# Fitting a Minibinder to an MqsA Family Antitoxin

The surface this binder covers combines cysteine-bearing loops, a set of strands rich in acidic side chains, and part of a helix. It belongs to a type II toxin-antitoxin system MqsA family antitoxin from Gammaproteobacteria. Every structure and binding outcome described here is computed, and none has been measured.

Target sequence: MSNEMCPICGEGHLTEQVELEATEYKGEHGSTALHYLLCDVCGSEQAGAKEVRKNKRAVIAFKKKVDGLLSSSEIRELRKNFNISQSDAAKIFGGGPVAFSKYESDDVMQSESMDKLLRLALSVPGVFEALRDQGQESLSSVKRNNEAFTRVMEKHHKRHSVSMRVVNFNDVRKGPADYSGSNVFAANDSELSQGIGG

Starting sequence of the 90-residue binder: MESFAEYIAEILADDLRNDEAYRRKRNLSDEKVERIVERLRRHAEKAAERLSDEEAARIFEELAEAFPPYRFRLFMAFMGAVARAAEERR

In silico complex, binder last:
């Protein structure tokens, strides 16, 4: 790709460029990284598959922000918090075997229902464990565990009803959820640099 | 009669000929501009032979999603993309 001869003019060479472009989604305005190739003679701006993929991912990341969905980095941090692989996350939360790879690369936006499930798992004690146990056990094992589990959850709900309300409030995407500096790890730009996005 | 890529190439050729600020910035003489226009037409002809209009339109739509809808920028990117796609098709 680098030093590619420009097909437009036949005289220049293409170099990688990145700039911020204004973008809009559902009436919300922002900016997204725009990757392109620039000819040093005719000035044409071009895009190969690598640039198109990076640009589509930037748009998906913006759309997630506007729709109030967890970012790719927040989902990755969720997995690390629970110490599970992408494959394990797919078994536990659903979505299919490659879903979390796609969510964490910004190739796909998770559904609103998947997003709510992830947020509940993070914020409500017992939810992740319940999902994990269903996803990892046989039907007979789940049946036995469900009976004991129901009795524990009945005691648990009596003690933690207030925390469920607080957690739901804190997970709503107003102020804190949209802009938690400690939770924005994809901003390290390592995934948007060479080779990975392409 | 003409293919989608040939249609876009002609619009881009007109834009390039008439954009005095761009031509001055890039030092594009009338002669250079006409050489570029001829290359655009050659790429469009190859694309018409090797890609269906549906394939070309799909490339265009993907680029329109990936770039702001500034006609000149988008059409330049499209011509580069169809040239690459046609080359991959032989």
């Amino acid at each position: 790709m680098s030093n590619e001869m420009c097909p437009i003019c036949g005289e220049g060479h293409l170099t990688e460029q990145v700039e911020l472009e204004a973008t809009e989604y559902k009436g919300e305005h922002g900016s997204t990284a725009l990757h392109y190739l620039l000819c040093d003679v005719c000035g044409s701006e071009q895009a190969g598959a690598k640039e198109v993929r990076k640009n589509k991912r930037a748009v998906i990341a913006f759309k997630k922000k506007v729709d109030g969905l967890l970012s790719s980095s927040e989902i990755r941090e969720l997995r690390k918090n629970f110490n599970i692989s992408q494959s394990d996350a797919a078994k536990i939360f659903g979505g299919g075997p490659v879903a979390f790879s796609k969510y964490e690369s910004d190739d796909v936006m998770q559904s609103e229902s998947m997003d709510k499930l992830l947020r509940l798992a993070l914020s409500v004690p017992g939810v992740f464990e319940a999902l994990r146990d269903q996803g990892q056990e046989s039907l007979s094992s789940v049946k036995r565990n469900n009976e004991a589990f129901t009795r524990v959850m009945e005691k648990h709900h009596k003690r933690h009803s207030v925390s469920m309300r607080v957690v739901n409030f804190n997970d709503v995407r107003k102020g804190p959820a949209d802009y938690s500096g400690s939770n924005v790890f994809a901003a390290n730009d390592s995934e948007l640099s060479q080779g990975i996005g392409g | 009669m003409e293919s989608f890529a040939e249609y876009i190439a002609e619009i881009l050729a007109d834009d390039l000929r008439n954009d005095e600020a761009y031509r001055r910035k890039r030092n594009l003489s009338d002669e250079k501009v006409e050489r570029i226009v001829e290359r655009l037409r050659r790429h469009a002809e190859k694309a018409a032979e090797r890609l269906s209009d549906e394939e070309a339109a799909r490339i265009f739509e993907e680029l329109a999603e990936a770039f702001p809808p500034y006609r000149f920028r988008l059409f330049m990117a499209f011509m580069g993309a169809v040239a690459r796609a046609a080359e991959e098709r032989r």

Binder helix 2 meets the target at Cys42 to Ser44, while helix 3 follows the loop from Pro7 to Glu11. Helix 4 reaches target Lys56, and the next binder loop and helix 5 lie across the strands. Each mutant is made from, and compared with, the current lead, which is initially the starting design. All substitutions are in the binder.

## 1. Lys32Arg + Pro68Gln + Ala77Asn

Lys32, in helix 3, grazes target Glu11 and Val41. Pro68, in the loop, rests on target Glu21 and Leu34, and Ala77, in helix 5, forms a backbone-to-backbone hydrogen bond with target Glu45.

Predicted affinity decreases sharply, and the starting design is kept. Arg32 gains a salt bridge to Glu11, but Gln68 loses the proline's packing, Asn77 bonds to the backbone of Ala47 instead of Glu45, and the binder shifts. The disturbance along the strands may outweigh the new salt bridge, although no single substitution can be blamed.

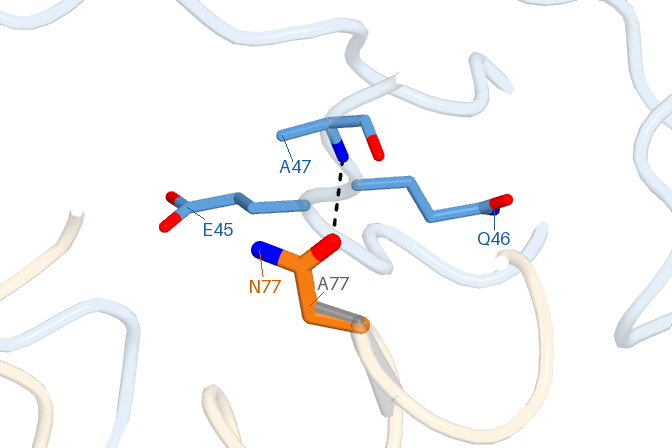
Ala77Asn beside target Glu45, Gln46 and Ala47, with the old binder laid onto the new pose, the old side chain gray, the new one orange and target residues blue. The close-ups each come from a single predicted structure, whose polar contacts are dashed; the discussion ignores those that don't recur across predictions.

## 2. Lys32Glu

This substitution reverses the charge of Lys32, which sits loosely beside target Glu11 and Val41.

The change is expected to reduce affinity and is dropped. Glu32 finds no lasting partner. Elsewhere in helix 3, Ile36 loses target Cys9 and Arg39 loses its hydrogen bond to target Pro7. Repulsion between Glu32 and Glu11 plausibly loosens this helix from the loop.

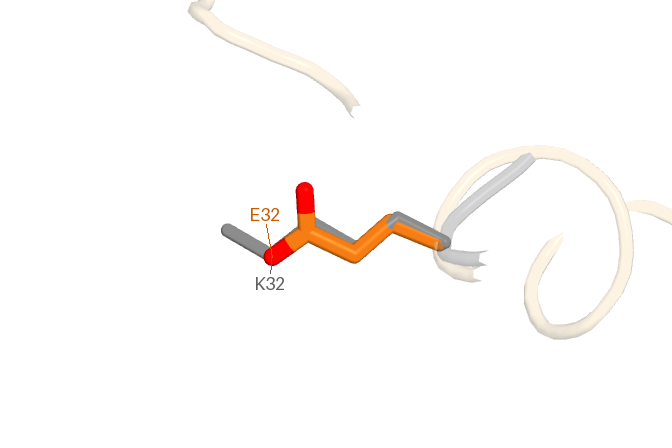
Lys32Glu, with the old binder laid onto the new pose and no target residue near enough to draw.

## 3. Ile36Trp + Met76Tyr + Ala81Phe

Ile36, in helix 3, lies against target Cys9. In helix 5, Met76 contacts target Ser44 and Ala81 skims target Ala47.

The modelled interface deteriorates, so the current lead stands. Each ring finds additional surface: Trp36 reaches Cys42, Tyr76 reaches Ile8, and Phe81 covers Gly48, Ala49 and Val52. However, binder Tyr22 loses its hydrogen bonds to target Gly43 and Ser44, and binder Glu62 no longer packs against target Lys56. The combined bulk may prevent the binder from seating closely.

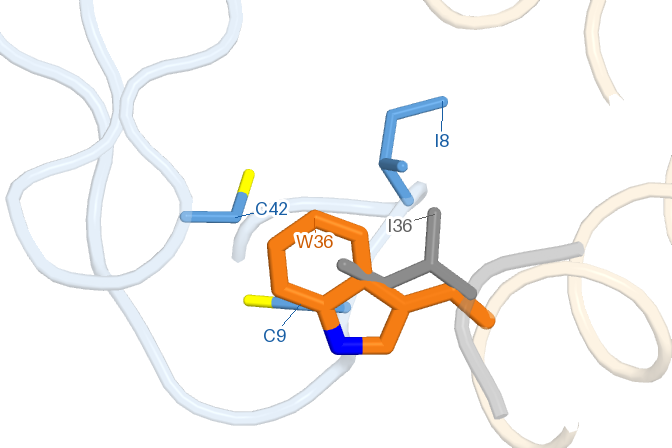
Ile36Trp with target Ile8, Cys9 and Cys42.

## 4. Tyr22Leu + His43Lys + Met76Phe

Tyr22, in helix 2, hydrogen-bonds to the target backbone at Cys42, Gly43 and Ser44. His43, in helix 3, touches target Pro7 and bonds to its backbone, while Met76 lies on target Ser44.

This mutant is expected to be a weaker binder and is set aside. Lys43 preserves the bond to Pro7 and Phe76 adds contact with Ile8, but Leu22 disengages and the pose moves. Leucine has no side-chain hydrogen-bonding group, making position 22 a likely, though unproven, source of the loss.

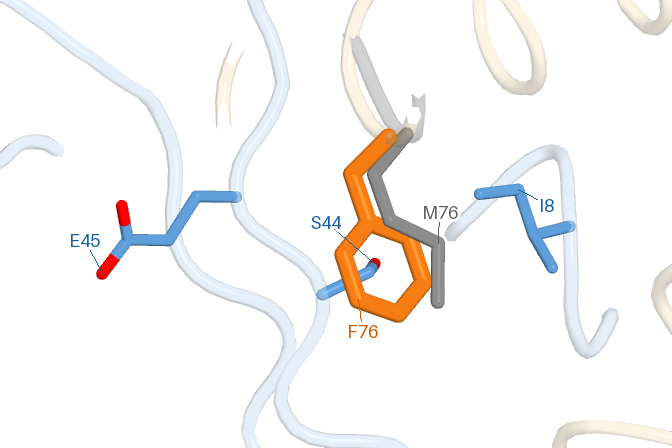
Met76Phe with target Ile8, Ser44 and Glu45.

## 5. Gly80Ala

Gly80, in helix 5, makes only glancing contact with target Pro7, Ile8 and Gln46.

Predicted affinity increases, and this mutant becomes the current lead. The new methyl group settles against Ile8 and Gln46. The binder shifts, and its His43 gives up packing against target Pro7 while retaining the hydrogen bond. Alanine probably fills a small gap, and it may also steady helix 5, since it favors helical structure more than glycine does.

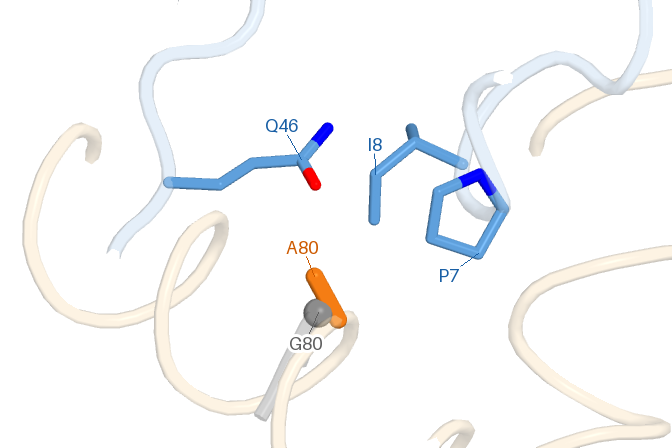
Gly80Ala with target Pro7, Ile8 and Gln46.

## 6. Leu28Glu + Arg39Glu + Phe67Leu

Leu28, in a loop, brushes target Val41 and Cys42. Arg39, in helix 3, bonds to the backbone of target Pro7 and lies along Cys9 and Gly10. The loop residue Phe67 covers target Leu34, Tyr36 and Glu45 to Ala47.

The combination is computed to be strongly unfavorable and is discarded. No reliable placement of the binder emerges, so new contacts cannot be assigned. Possible causes include adding negative charge near an acidic surface and losing the hydrogen bond donated by arginine.

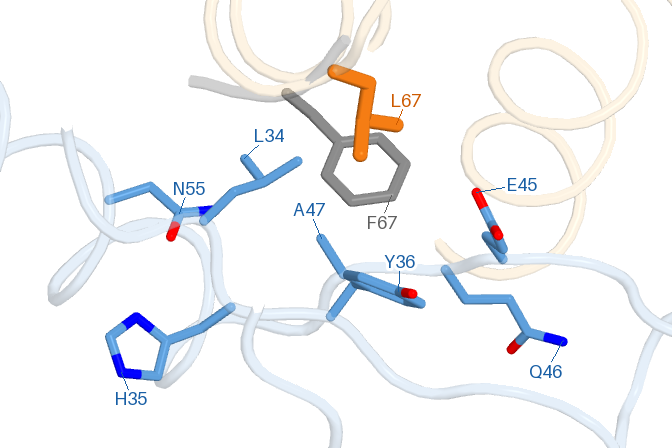
Phe67Leu, with the mutant laid onto the earlier design's pose, near target Leu34 to Tyr36, Glu45 to Ala47 and Asn55.

## 7. Leu28Phe + Ala66Arg + Ala77Val

Leu28 lies at the fringe of target Val41 and Cys42. Ala66, in helix 4, fits against target Val52 and Lys56 and makes a backbone hydrogen bond to Asn55. In the current lead, Ala77 only lightly touches target Glu45 to Ala47.

A large decrease in affinity is predicted, and none of these substitutions is retained. The position of the binder is too uncertain to reveal contacts. Arginine could crowd the target helix and repel Lys56, while branched valine could fit poorly against the strand.

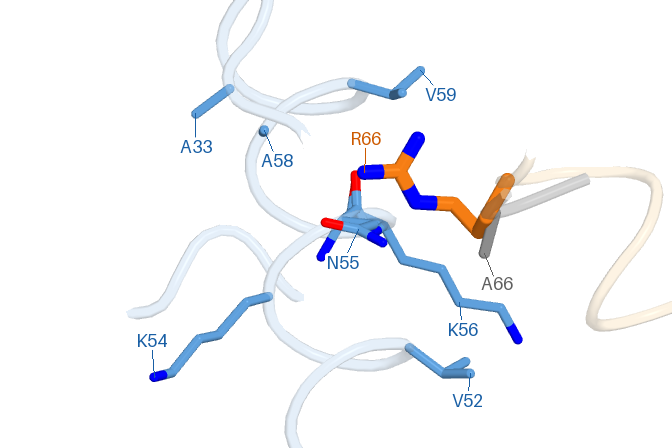
Ala66Arg, with the mutant laid onto the earlier design's pose, near target residues including Val52, Asn55 and Lys56.

## 8. Tyr22His

The ring of Tyr22 rests on target Gly43, and its hydroxyl bonds to the backbone from Cys42 to Ser44.

Predicted affinity is essentially unchanged, and the current lead keeps tyrosine. His22 maintains the contact with Gly43 and the bond to Cys42. A polar ring that reaches this backbone appears sufficient, even without the full hydrogen-bond network.

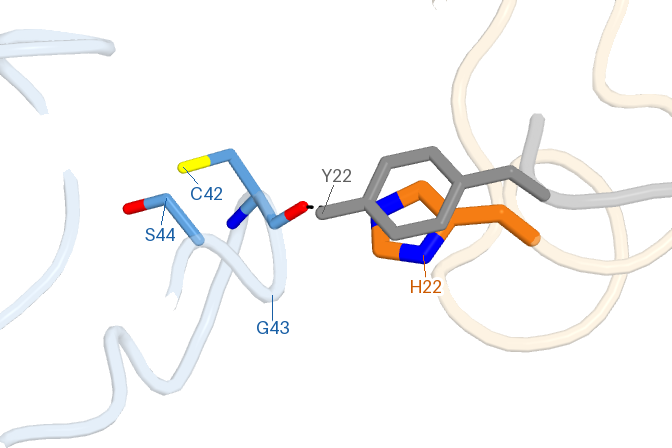
Tyr22His with target Cys42, Gly43 and Ser44.

## 9. Pro68Lys + Ala77Met + Ala80Leu

Pro68 now rests on target Leu34. Ala77 skims target Glu45 to Ala47, and Ala80 nestles against target Ile8 and Gln46.

The mutant is expected to be a much weaker binder and is not carried forward. Its bound arrangement cannot be modelled with confidence. Methionine and leucine may overfill the space beneath helix 5, but losing proline could also alter the preceding loop.

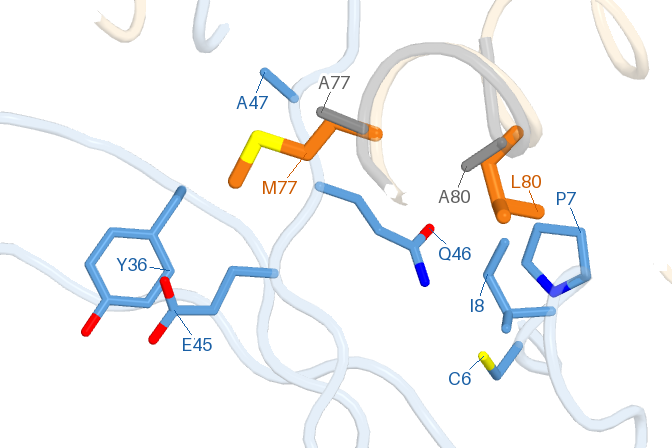
Ala77Met + Ala80Leu, with the mutant laid onto the earlier design's pose, near target Cys6 to Ile8, Tyr36 and Glu45 to Ala47.

## 10. Tyr22Ser

Serine keeps a hydroxyl but removes the ring with which Tyr22 reaches target Cys42 to Ser44.

This substitution is computed to be unfavorable, and tyrosine stays. Ser22 makes no persistent contact, the binder shifts, and its Arg26 leaves target Cys42. Together with the leucine and histidine mutants, this suggests that position 22 needs both reach and hydrogen-bonding ability.

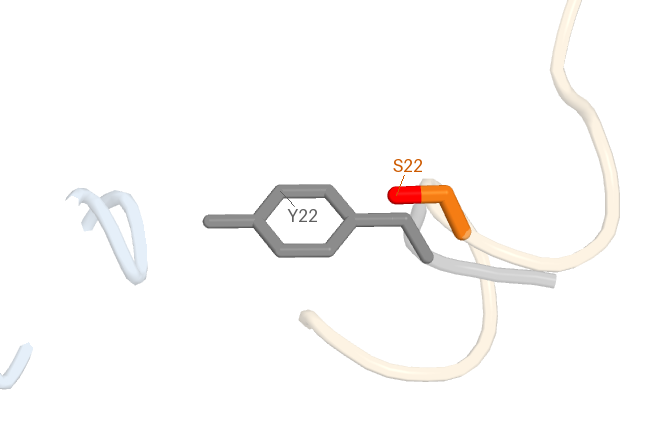
Tyr22Ser, with the old binder laid onto the new pose and no target residue within drawing range.

## 11. Arg26Tyr + Glu65Leu + Arg73Met

Arg26, in helix 2, lies over target Cys42 and Gly43, and Glu65, in helix 4, grazes target Lys56. Arg73, in helix 5, forms salt bridges with target Glu19 and Glu45.

Predicted affinity decreases, leaving the current lead in place. Tyr26 covers the same residues as arginine, Leu65 makes no stable contact, and binder Ala80 loses target Ile8. Met73 still touches Glu45 but cannot pair with its charge. The lost salt bridges are a plausible cause, though they are not tested alone.

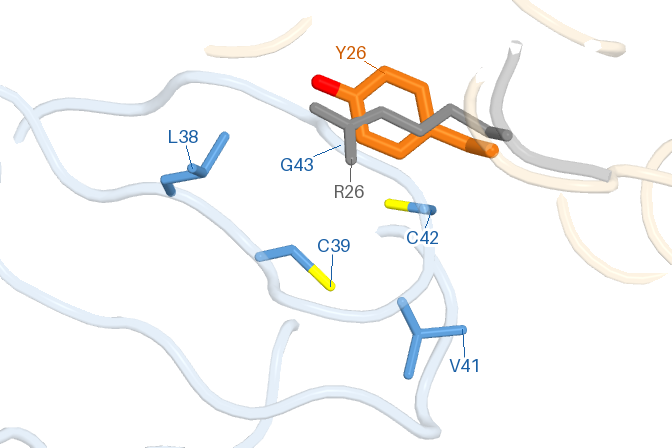
Arg26Tyr with target Leu38, Cys39 and Val41 to Gly43.

## 12. Arg26Trp + Phe67Met + Pro69Gly

Arg26 contacts target Cys42 and Gly43, while Phe67 spans target Leu34, Tyr36 and Glu45 to Ala47. Pro69, in the same loop as Phe67, has no regular target partner.

The modelled interface improves, and all three substitutions enter the current lead. Trp26 keeps the old contacts and extends to Leu38 and Asp40. Met67 retains Tyr36, Glu45 and Ala47, and Gly69 remains unengaged. Broader coverage by the indole ring or a more adaptable loop could explain the gain, but their contributions cannot be separated.

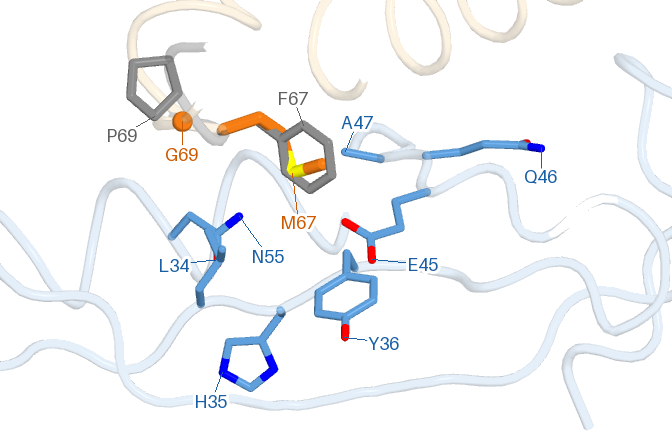
Phe67Met + Pro69Gly with target Leu34 to Tyr36, Glu45 to Ala47 and Asn55.

## 13. Lys32Leu + Ala83Ser + Arg84Gln

Lys32 lightly touches target Glu11 and Val41. In helix 5, Ala83 brushes target Pro7, and Arg84 forms a salt bridge with target Glu4 and a hydrogen bond with Gln46.

Little change in affinity is expected, and the current lead is retained. Leu32 and Ser83 remain marginal contacts, while Gln84 loses the arginine's interactions. Those interactions may contribute little, perhaps because they are exposed to water. Position 32 apparently does not require a positive charge.

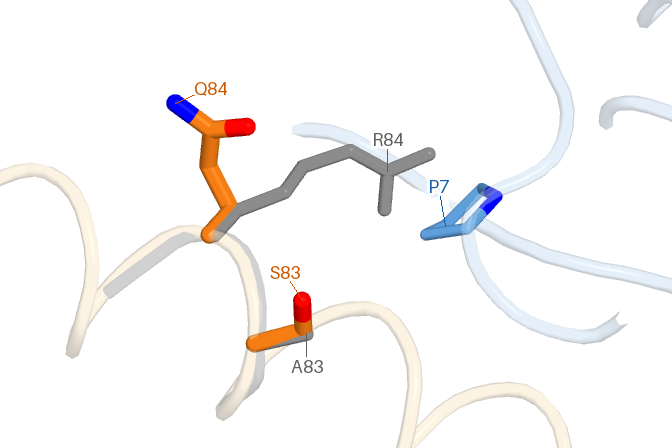
Arg84Gln + Ala83Ser near target Pro7, with the old binder laid onto the new pose.

## 14. Leu40His

Leu40, in helix 3, makes a hydrophobic contact with target Ile8.

Histidine is expected to reduce affinity and is not adopted. It still touches Ile8, and binder Arg39 gains a bond to that residue's backbone, but packing is lost between Arg39 and target Gly10 and between binder Arg73 and target Glu45. A polar ring is probably a poorer partner than leucine for the aliphatic isoleucine.

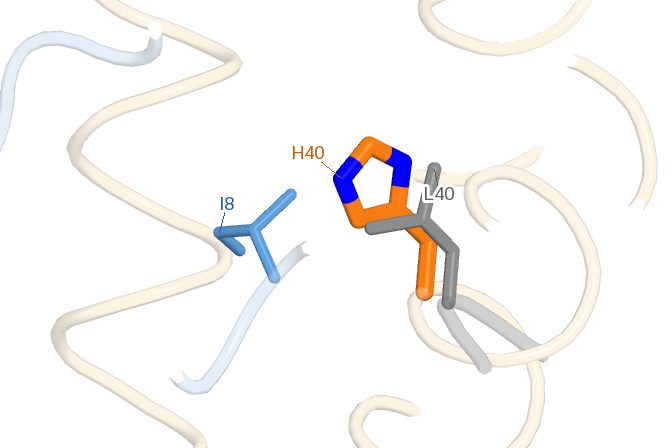
Leu40His with target Ile8.

## 15. Phe4Tyr

Phe4, in helix 1, makes no sustained contact with the target.

The substitution is computed to be roughly neutral, and phenylalanine remains. Tyr4 likewise stays off the interface, so its hydroxyl presumably has little to add.

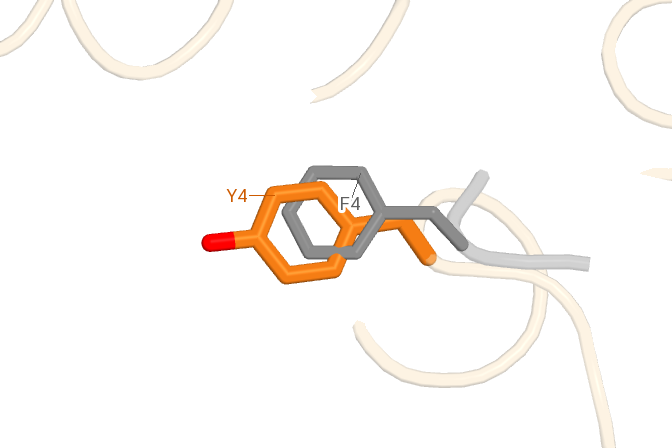
Phe4Tyr, with no target residue close enough to show.

## The resulting design

The best design is mutant 12, which carries Arg26Trp + Phe67Met + Pro69Gly + Gly80Ala. Its interface is modelled with confidence, and it is expected to be a much stronger binder than the starting design.

Final sequence: MESFAEYIAEILADDLRNDEAYRRKWNLSDEKVERIVERLRRHAEKAAERLSDEEAARIFEELAEAMPGYRFRLFMAFMAAVARAAEERR

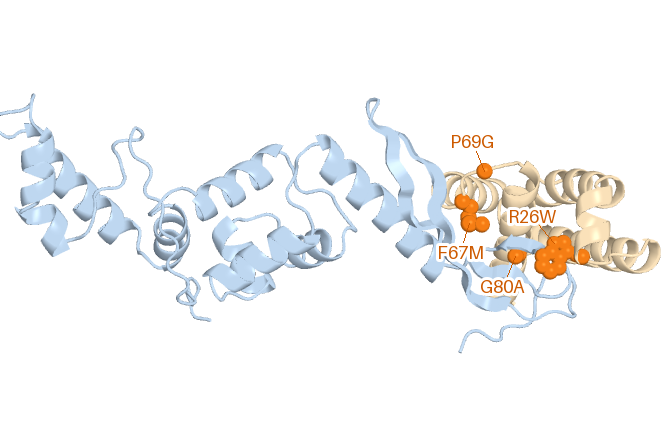
The whole final complex, with the target pale blue, the binder pale orange and side chains that differ from the start as orange spheres.

## What this target wants from a binder

The clearest evidence comes from single substitutions. The predictions favor a hydrogen-bonding ring, tyrosine or histidine, at binder position 22, facing the target backbone at Cys42 to Ser44. Around target Ile8, they favor nonpolar contact from leucine at position 40 and alanine at position 80.

With less certainty, they favor tryptophan at 26 over target Leu38 to Gly43, together with methionine at 67 and glycine at 69. They also support keeping binder Arg39 against the Pro7 loop, Arg73 among the strand glutamates, and small residues at 66 and 77. Binder Arg84 appears more dispensable.

The predictions disfavor an acidic residue at 32 near target Glu11, a short side chain at 22, a polar ring at 40, and several bulky additions at once where the binder already fits closely.